A tryptophan on a β-strand is the landmark of this binding site, with a tyrosine and a phenylalanine nearby. The target is a WWE domain-containing protein from the fungal family Cunninghamellaceae, possibly just one domain of it, and the binder is a nanobody.

Target sequence: MANNAEWVYAMGSSWNRYDSSTIKQIEYLWMRNASGWIKSKSFHSDFIYIDTNDLSMTYGSYTYVIARRCA

Starting nanobody: QVQLQESGGGLVQAGGSLRLSCAASGRVTSSTDFGWFRKAPGKEREFVAAINSFDGSTYYADSVKGRFAFSRDNAKNTVYLQMNSLKPEDTAVYYCVALVRVSIGGGRYRTLQYWGQGTQVTVSS

All structures and binding changes here are computed, not measured. Numbering is sequential along each chain and follows no antibody scheme.

In the starting model, binder Phe37, Phe47, Ala50, Asn52 and Leu99 gather around that tryptophan, target Trp37, while binder Asp33, Leu99 and Arg101 meet target Tyr49. Each mutant makes its swaps on the template, the best binder design so far.

## Tryptophan at 99

Problem: Imagine a binder that differs from the template only by p.Leu99Trp. How does its affinity compare?

Solution: Predicted affinity is lower. Leu99, in CDR3, rests against target Trp37 and Tyr49, and a bulky indole may not fit there. The mutant has no reliable modelled pose to confirm this.

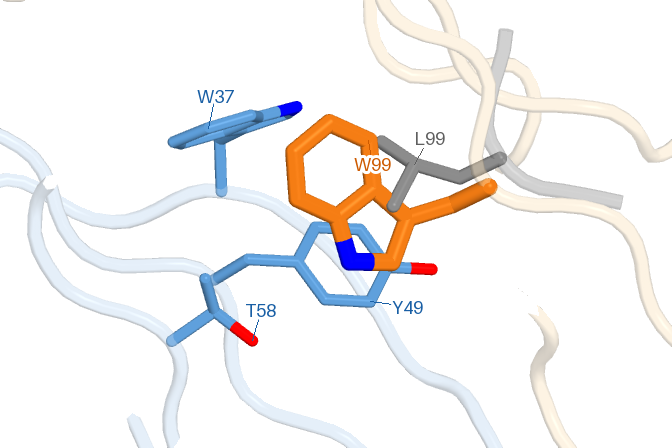
The p.Leu99Trp swap, with the old side chain gray, the new one orange, and target Trp37, Tyr49 and Thr58 blue. Each close-up shows one of several predicted models, with close polar atoms joined by dashes; a bond that most other predictions lack is treated as absent in the text.

## Proline at 54, glutamate at 99

Problem: What verdict would you give p.Phe54Pro + p.Leu99Glu?

Solution: Unfavourable; computed binding goes down. Phe54, in CDR2, lies against target Tyr28, Leu29 and Ala34. The swaps remove its ring and put a negative charge where Leu99 meets aromatic side chains. The new pose is uncertain, and either could be responsible.

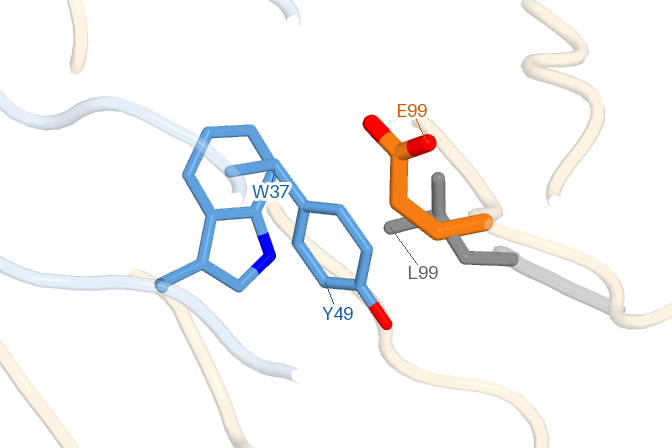
The p.Leu99Glu swap beside target Trp37 and Tyr49.

## Serine at 52

Problem: The swap p.Asn52Ser would impair recognition of the target. True?

Solution: True, predicted recognition suffers badly. Asn52, in CDR2, contacts target Gly36 and Trp37 and hydrogen-bonds to the Trp37 backbone. Serine may be too short to keep that bond, though its own contacts are unresolved.

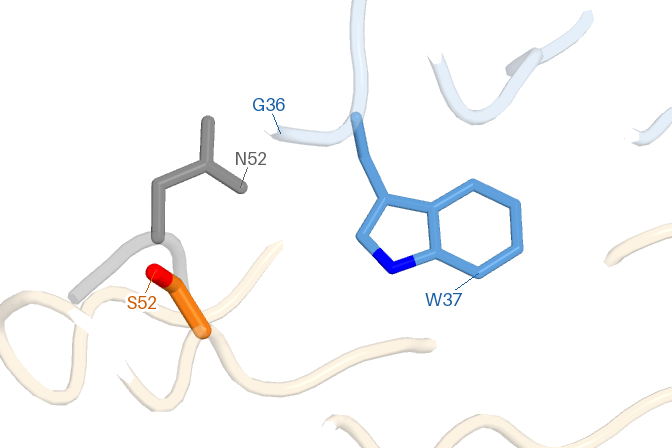
The p.Asn52Ser swap beside target Gly36 and Trp37.

## Glutamine at 54

Problem: Is p.Phe54Gln a stronger or weaker binder than the template?

Solution: Weaker, by prediction. No dependable pose emerges, but a flexible, polar glutamine probably covers target Tyr28, Leu29 and Ala34 less well than a flat ring.

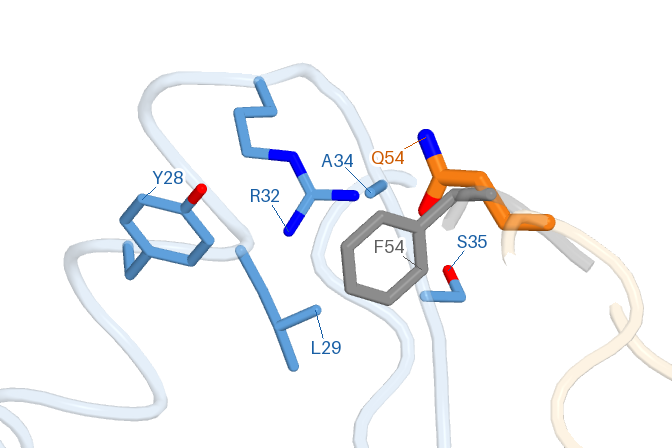
The p.Phe54Gln swap near target Tyr28, Leu29 and Ala34.

## Tyrosine at 50, arginine at 111

Problem: Does p.Ala50Tyr + p.Thr111Arg bind more tightly than the template?

Solution: No, far less tightly in the model. Ala50, in CDR2, touches target Trp37, and Thr111, in CDR3, hydrogen-bonds to target Asp51. Tyrosine could crowd the tryptophan and arginine could lose the bond, but the pose is uncertain and their effects cannot be separated.

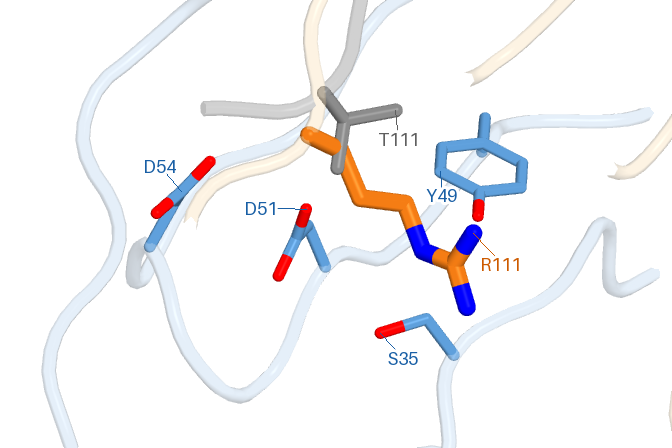
The p.Thr111Arg swap near target Tyr49, Asp51 and Asp54.

## Glutamate at 50

Problem: Suppose the only change is p.Ala50Glu. What happens to affinity?

Solution: It is predicted to be much lower. A larger, charged side chain replaces the methyl group against target Trp37. Crowding and burial of charge are plausible causes, although the mutant cannot be placed reliably.

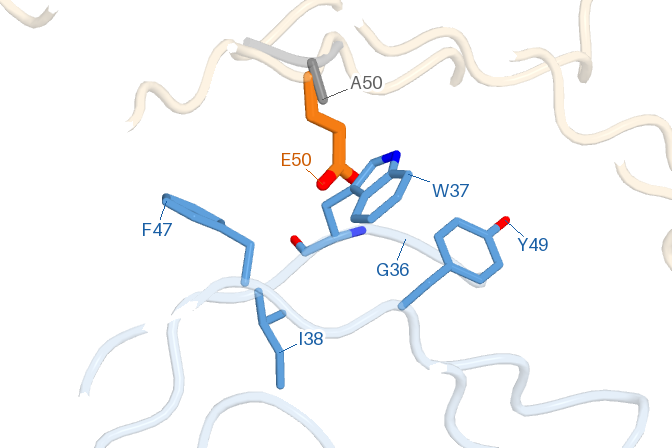
The p.Ala50Glu mutant laid onto the template's pose, near target Trp37, Phe47 and Tyr49.

## Tyrosine at 33, arginine at 111

Problem: What is your verdict on p.Asp33Tyr + p.Thr111Arg?

Solution: Strongly unfavourable; computed binding falls sharply. Asp33, in CDR1, sits against target Tyr49 and hydrogen-bonds to it. The larger replacements endanger both this bond and the one from Thr111 to target Asp51. Neither swap is tested alone, and the new contacts are unknown.

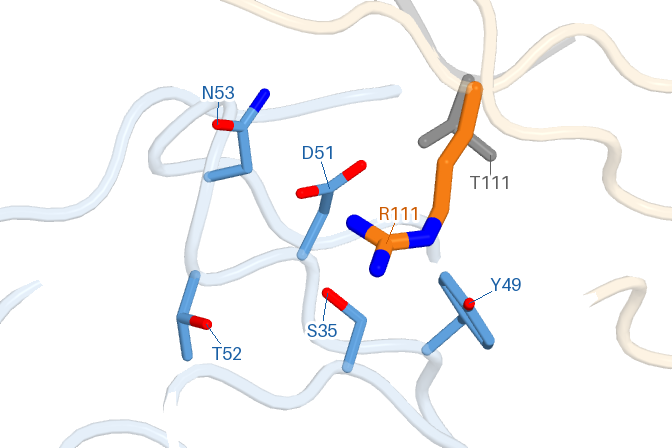
The p.Thr111Arg swap, with the mutant laid onto the template's pose, near target Tyr49, Asp51 and Asn53.

## Serine at 33, asparagine at 113

Problem: Recognition would be impaired by p.Asp33Ser + p.Gln113Asn. True?

Solution: True, and the predicted loss is large. Gln113, in CDR3, only grazes target Thr58, so disturbing Asp33's bond to target Tyr49 is the likelier cause. With paired swaps and no settled pose, that remains an inference.

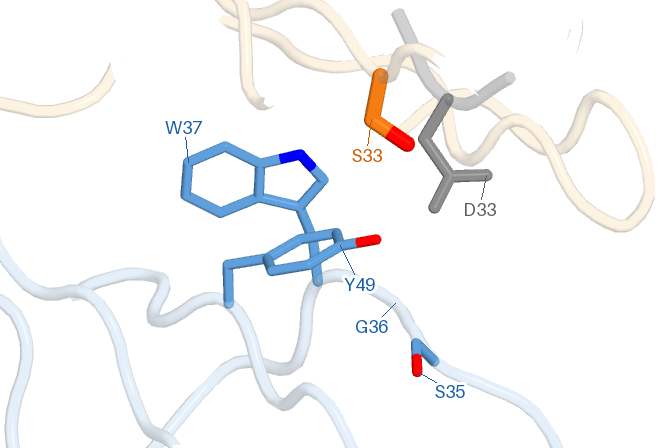
The p.Asp33Ser swap near target Ser35, Trp37 and Tyr49.

## Isoleucine at 52

Problem: Is p.Asn52Ile stronger or weaker than the template?

Solution: Far weaker in the model. Isoleucine's side chain cannot hydrogen-bond to the backbone of target Trp37. Its pose is unclear, but together with serine it suggests that this position needs both asparagine's reach and its polar amide.

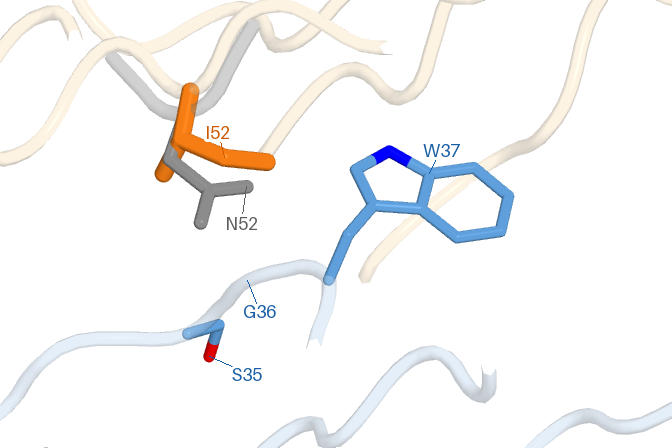
The p.Asn52Ile mutant laid onto the template's pose, beside target Ser35, Gly36 and Trp37.

## Isoleucine at 99

Problem: Does p.Leu99Ile bind more tightly than the template?

Solution: No, it is expected to bind about as tightly. Ile99 keeps the contact with target Tyr49 but leaves Trp37. Binder Phe54 also parts from target Tyr28, and binder Arg101 loses its hydrogen bond to Tyr49. These losses apparently cost little, and the starting design remains the template.

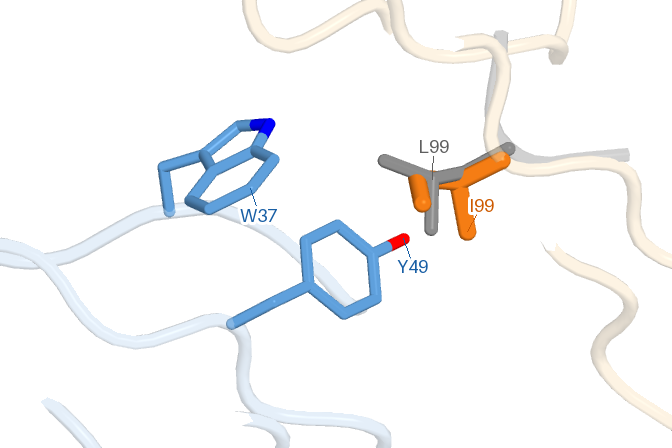
The p.Leu99Ile swap beside target Trp37 and Tyr49.

## Arginine at 57

Problem: Picture the template with just p.Ser57Arg. How does its affinity compare?

Solution: Predicted affinity is higher. Neither residue at this CDR2 position holds a lasting contact with the target, and binder Arg101 loses its hydrogen bond to target Tyr49, so the contacts do not explain the gain. This mutant becomes the template.

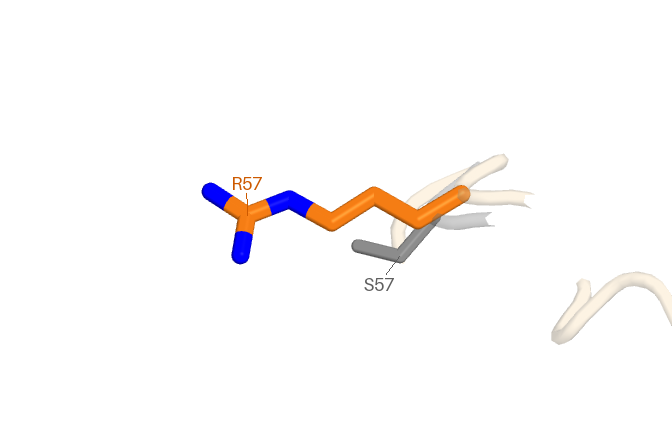
The p.Ser57Arg swap, with no target residue close enough to draw.

## Tyrosine at 54, isoleucine at 58

Problem: How would you judge p.Phe54Tyr + p.Thr58Ile?

Solution: Favourable; computed binding goes up. Tyr54 keeps an aromatic ring against target Tyr28, Leu29 and Ala34, while binder position 58, also in CDR2, makes no consistent target contact before or after. The contacts do not reveal which swap helps, and both join the template.

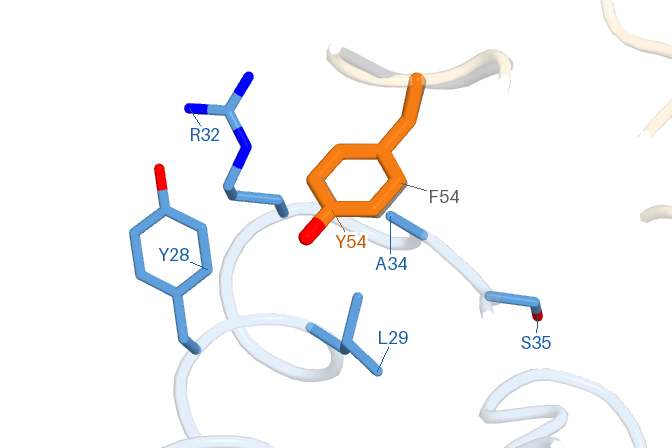
The p.Phe54Tyr swap near target Tyr28, Leu29 and Ala34.

## Isoleucine at 102

Problem: The swap p.Val102Ile would impair recognition. True?

Solution: Not true; predicted recognition stays steady. Neither side chain at this CDR3 position engages the target persistently. Binder Arg101 regains its bond to target Tyr49, while binder Leu99 slips off target Trp37. The swap is not kept.

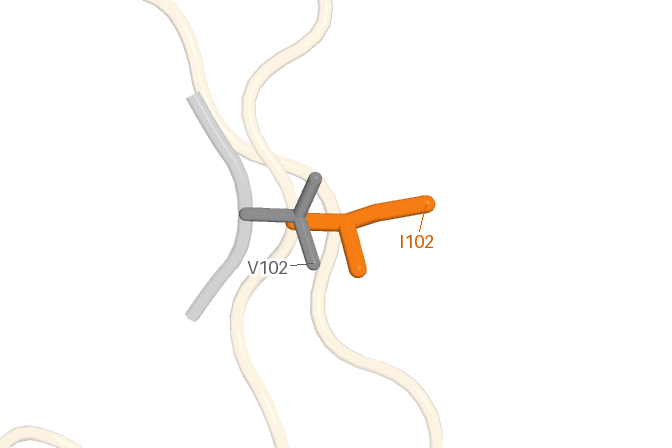
The p.Val102Ile swap, with no target residue near enough to show.

## Threonine at 33, asparagine at 54

Problem: Is p.Asp33Thr + p.Tyr54Asn a stronger or weaker binder than the template?

Solution: Much weaker, by prediction. The swaps remove both the carboxylate beside target Tyr49 and the ring against target Tyr28, Leu29 and Ala34. Either loss could matter, and there is no trustworthy pose to inspect.

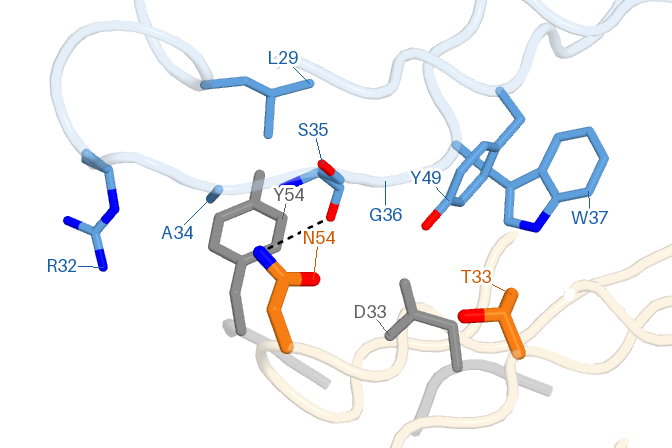
The swaps p.Asp33Thr + p.Tyr54Asn near target Leu29, Ala34, Trp37 and Tyr49.

## Arginine at 50

Problem: Does p.Ala50Arg bind more tightly than the template?

Solution: No, modelled binding is far looser. The new contacts are uncertain, but opposite charges both fare badly here, which suggests too little room beside target Trp37, a poor setting for charge, or both.

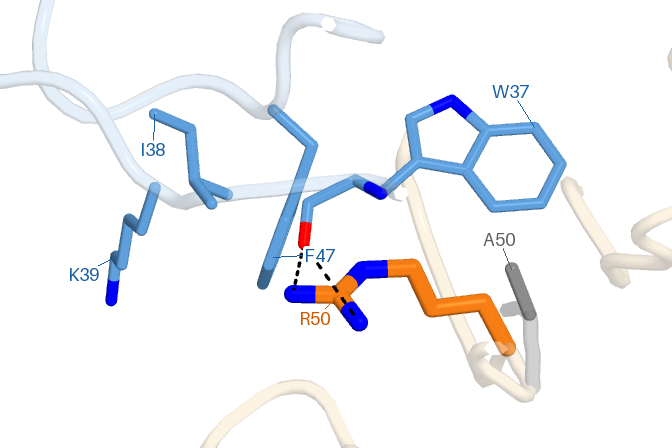
The p.Ala50Arg swap near target Trp37, Lys39 and Phe47.

## Lysine at 99

Problem: Imagine changing the template only by p.Leu99Lys. Where does affinity go?

Solution: Higher, in the model. Lys99 still lies against target Trp37 and Tyr49. Binder Asp33 and Val97 gain contact with Trp37, while binder Asn52 stops packing against it but keeps its hydrogen bond. Lysine's slender chain may fit where tryptophan's bulk does not, and its positive charge may attract the ring faces through cation–π interactions. The swap joins the template.

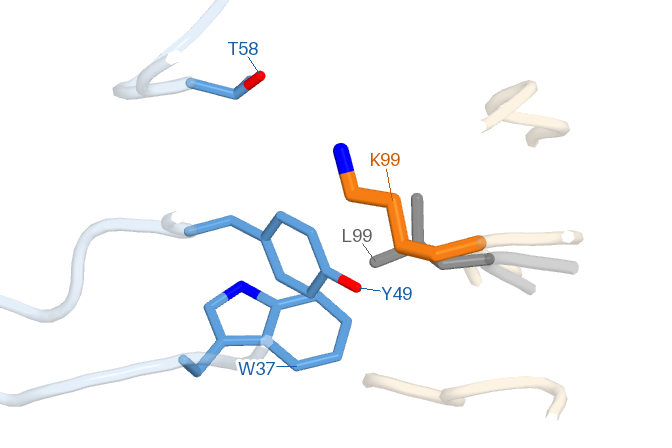
The p.Leu99Lys swap near target Trp37, Tyr49 and Thr58.

## Arginine at 34

Problem: What verdict does p.Phe34Arg earn?

Solution: Neutral; predicted binding is flat. Both side chains at this CDR1 position merely brush target Trp37. Binder Asn52 packs against Trp37 again and binder Tyr54 reaches target Gly36, without evident benefit. The template stays as it is.

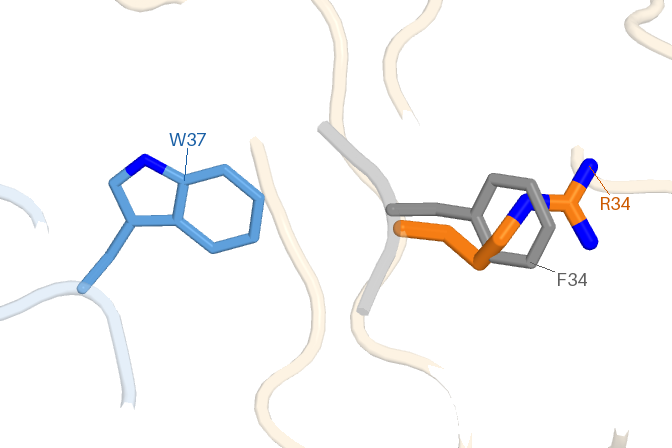
The p.Phe34Arg swap beside target Trp37.

## The resulting nanobody

The best design carries p.Phe54Tyr + p.Ser57Arg + p.Thr58Ile + p.Leu99Lys. It is predicted to bind far better than the start, with a confidently modelled interface.

Final sequence: QVQLQESGGGLVQAGGSLRLSCAASGRVTSSTDFGWFRKAPGKEREFVAAINSYDGRIYYADSVKGRFAFSRDNAKNTVYLQMNSLKPEDTAVYYCVAKVRVSIGGGRYRTLQYWGQGTQVTVSS

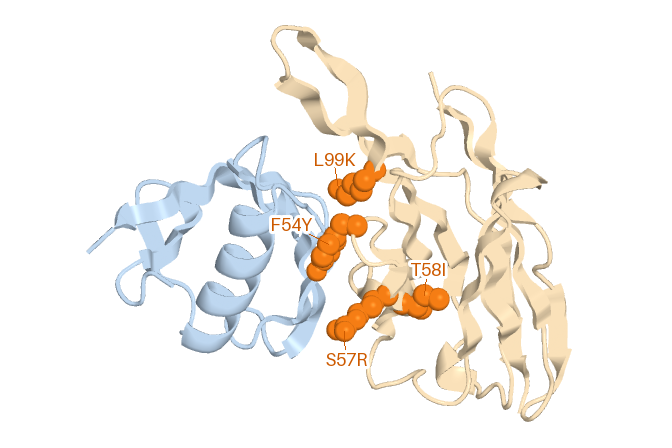
The whole final complex, with the target pale blue, the binder pale orange and the side chains that differ from the start as orange spheres.

## What this target wants

The predictions favour a close fit around target Trp37 and Tyr49: a small alanine at binder position 50, an asparagine at 52 to bond with the target backbone, and a lysine at 99, where leucine and isoleucine are also tolerated. At binder position 54, they favour an aromatic ring against target Tyr28, Leu29 and Ala34.

Binder Asp33 and Thr111 look worth keeping for their hydrogen bonds, though they are only changed in paired swaps. Binder Arg57 helps for reasons the contacts leave open, and Ile58 is tested only alongside Tyr54. The binder's aromatic Phe37, Phe47, Tyr59 and Tyr109 also line the interface, as does its Asp62 salt bridge to target Lys39, all untested.

On the binder, the predictions argue against large charged residues at 50, serine or isoleucine at 52, losing the ring at 54, and tryptophan's bulk at 99.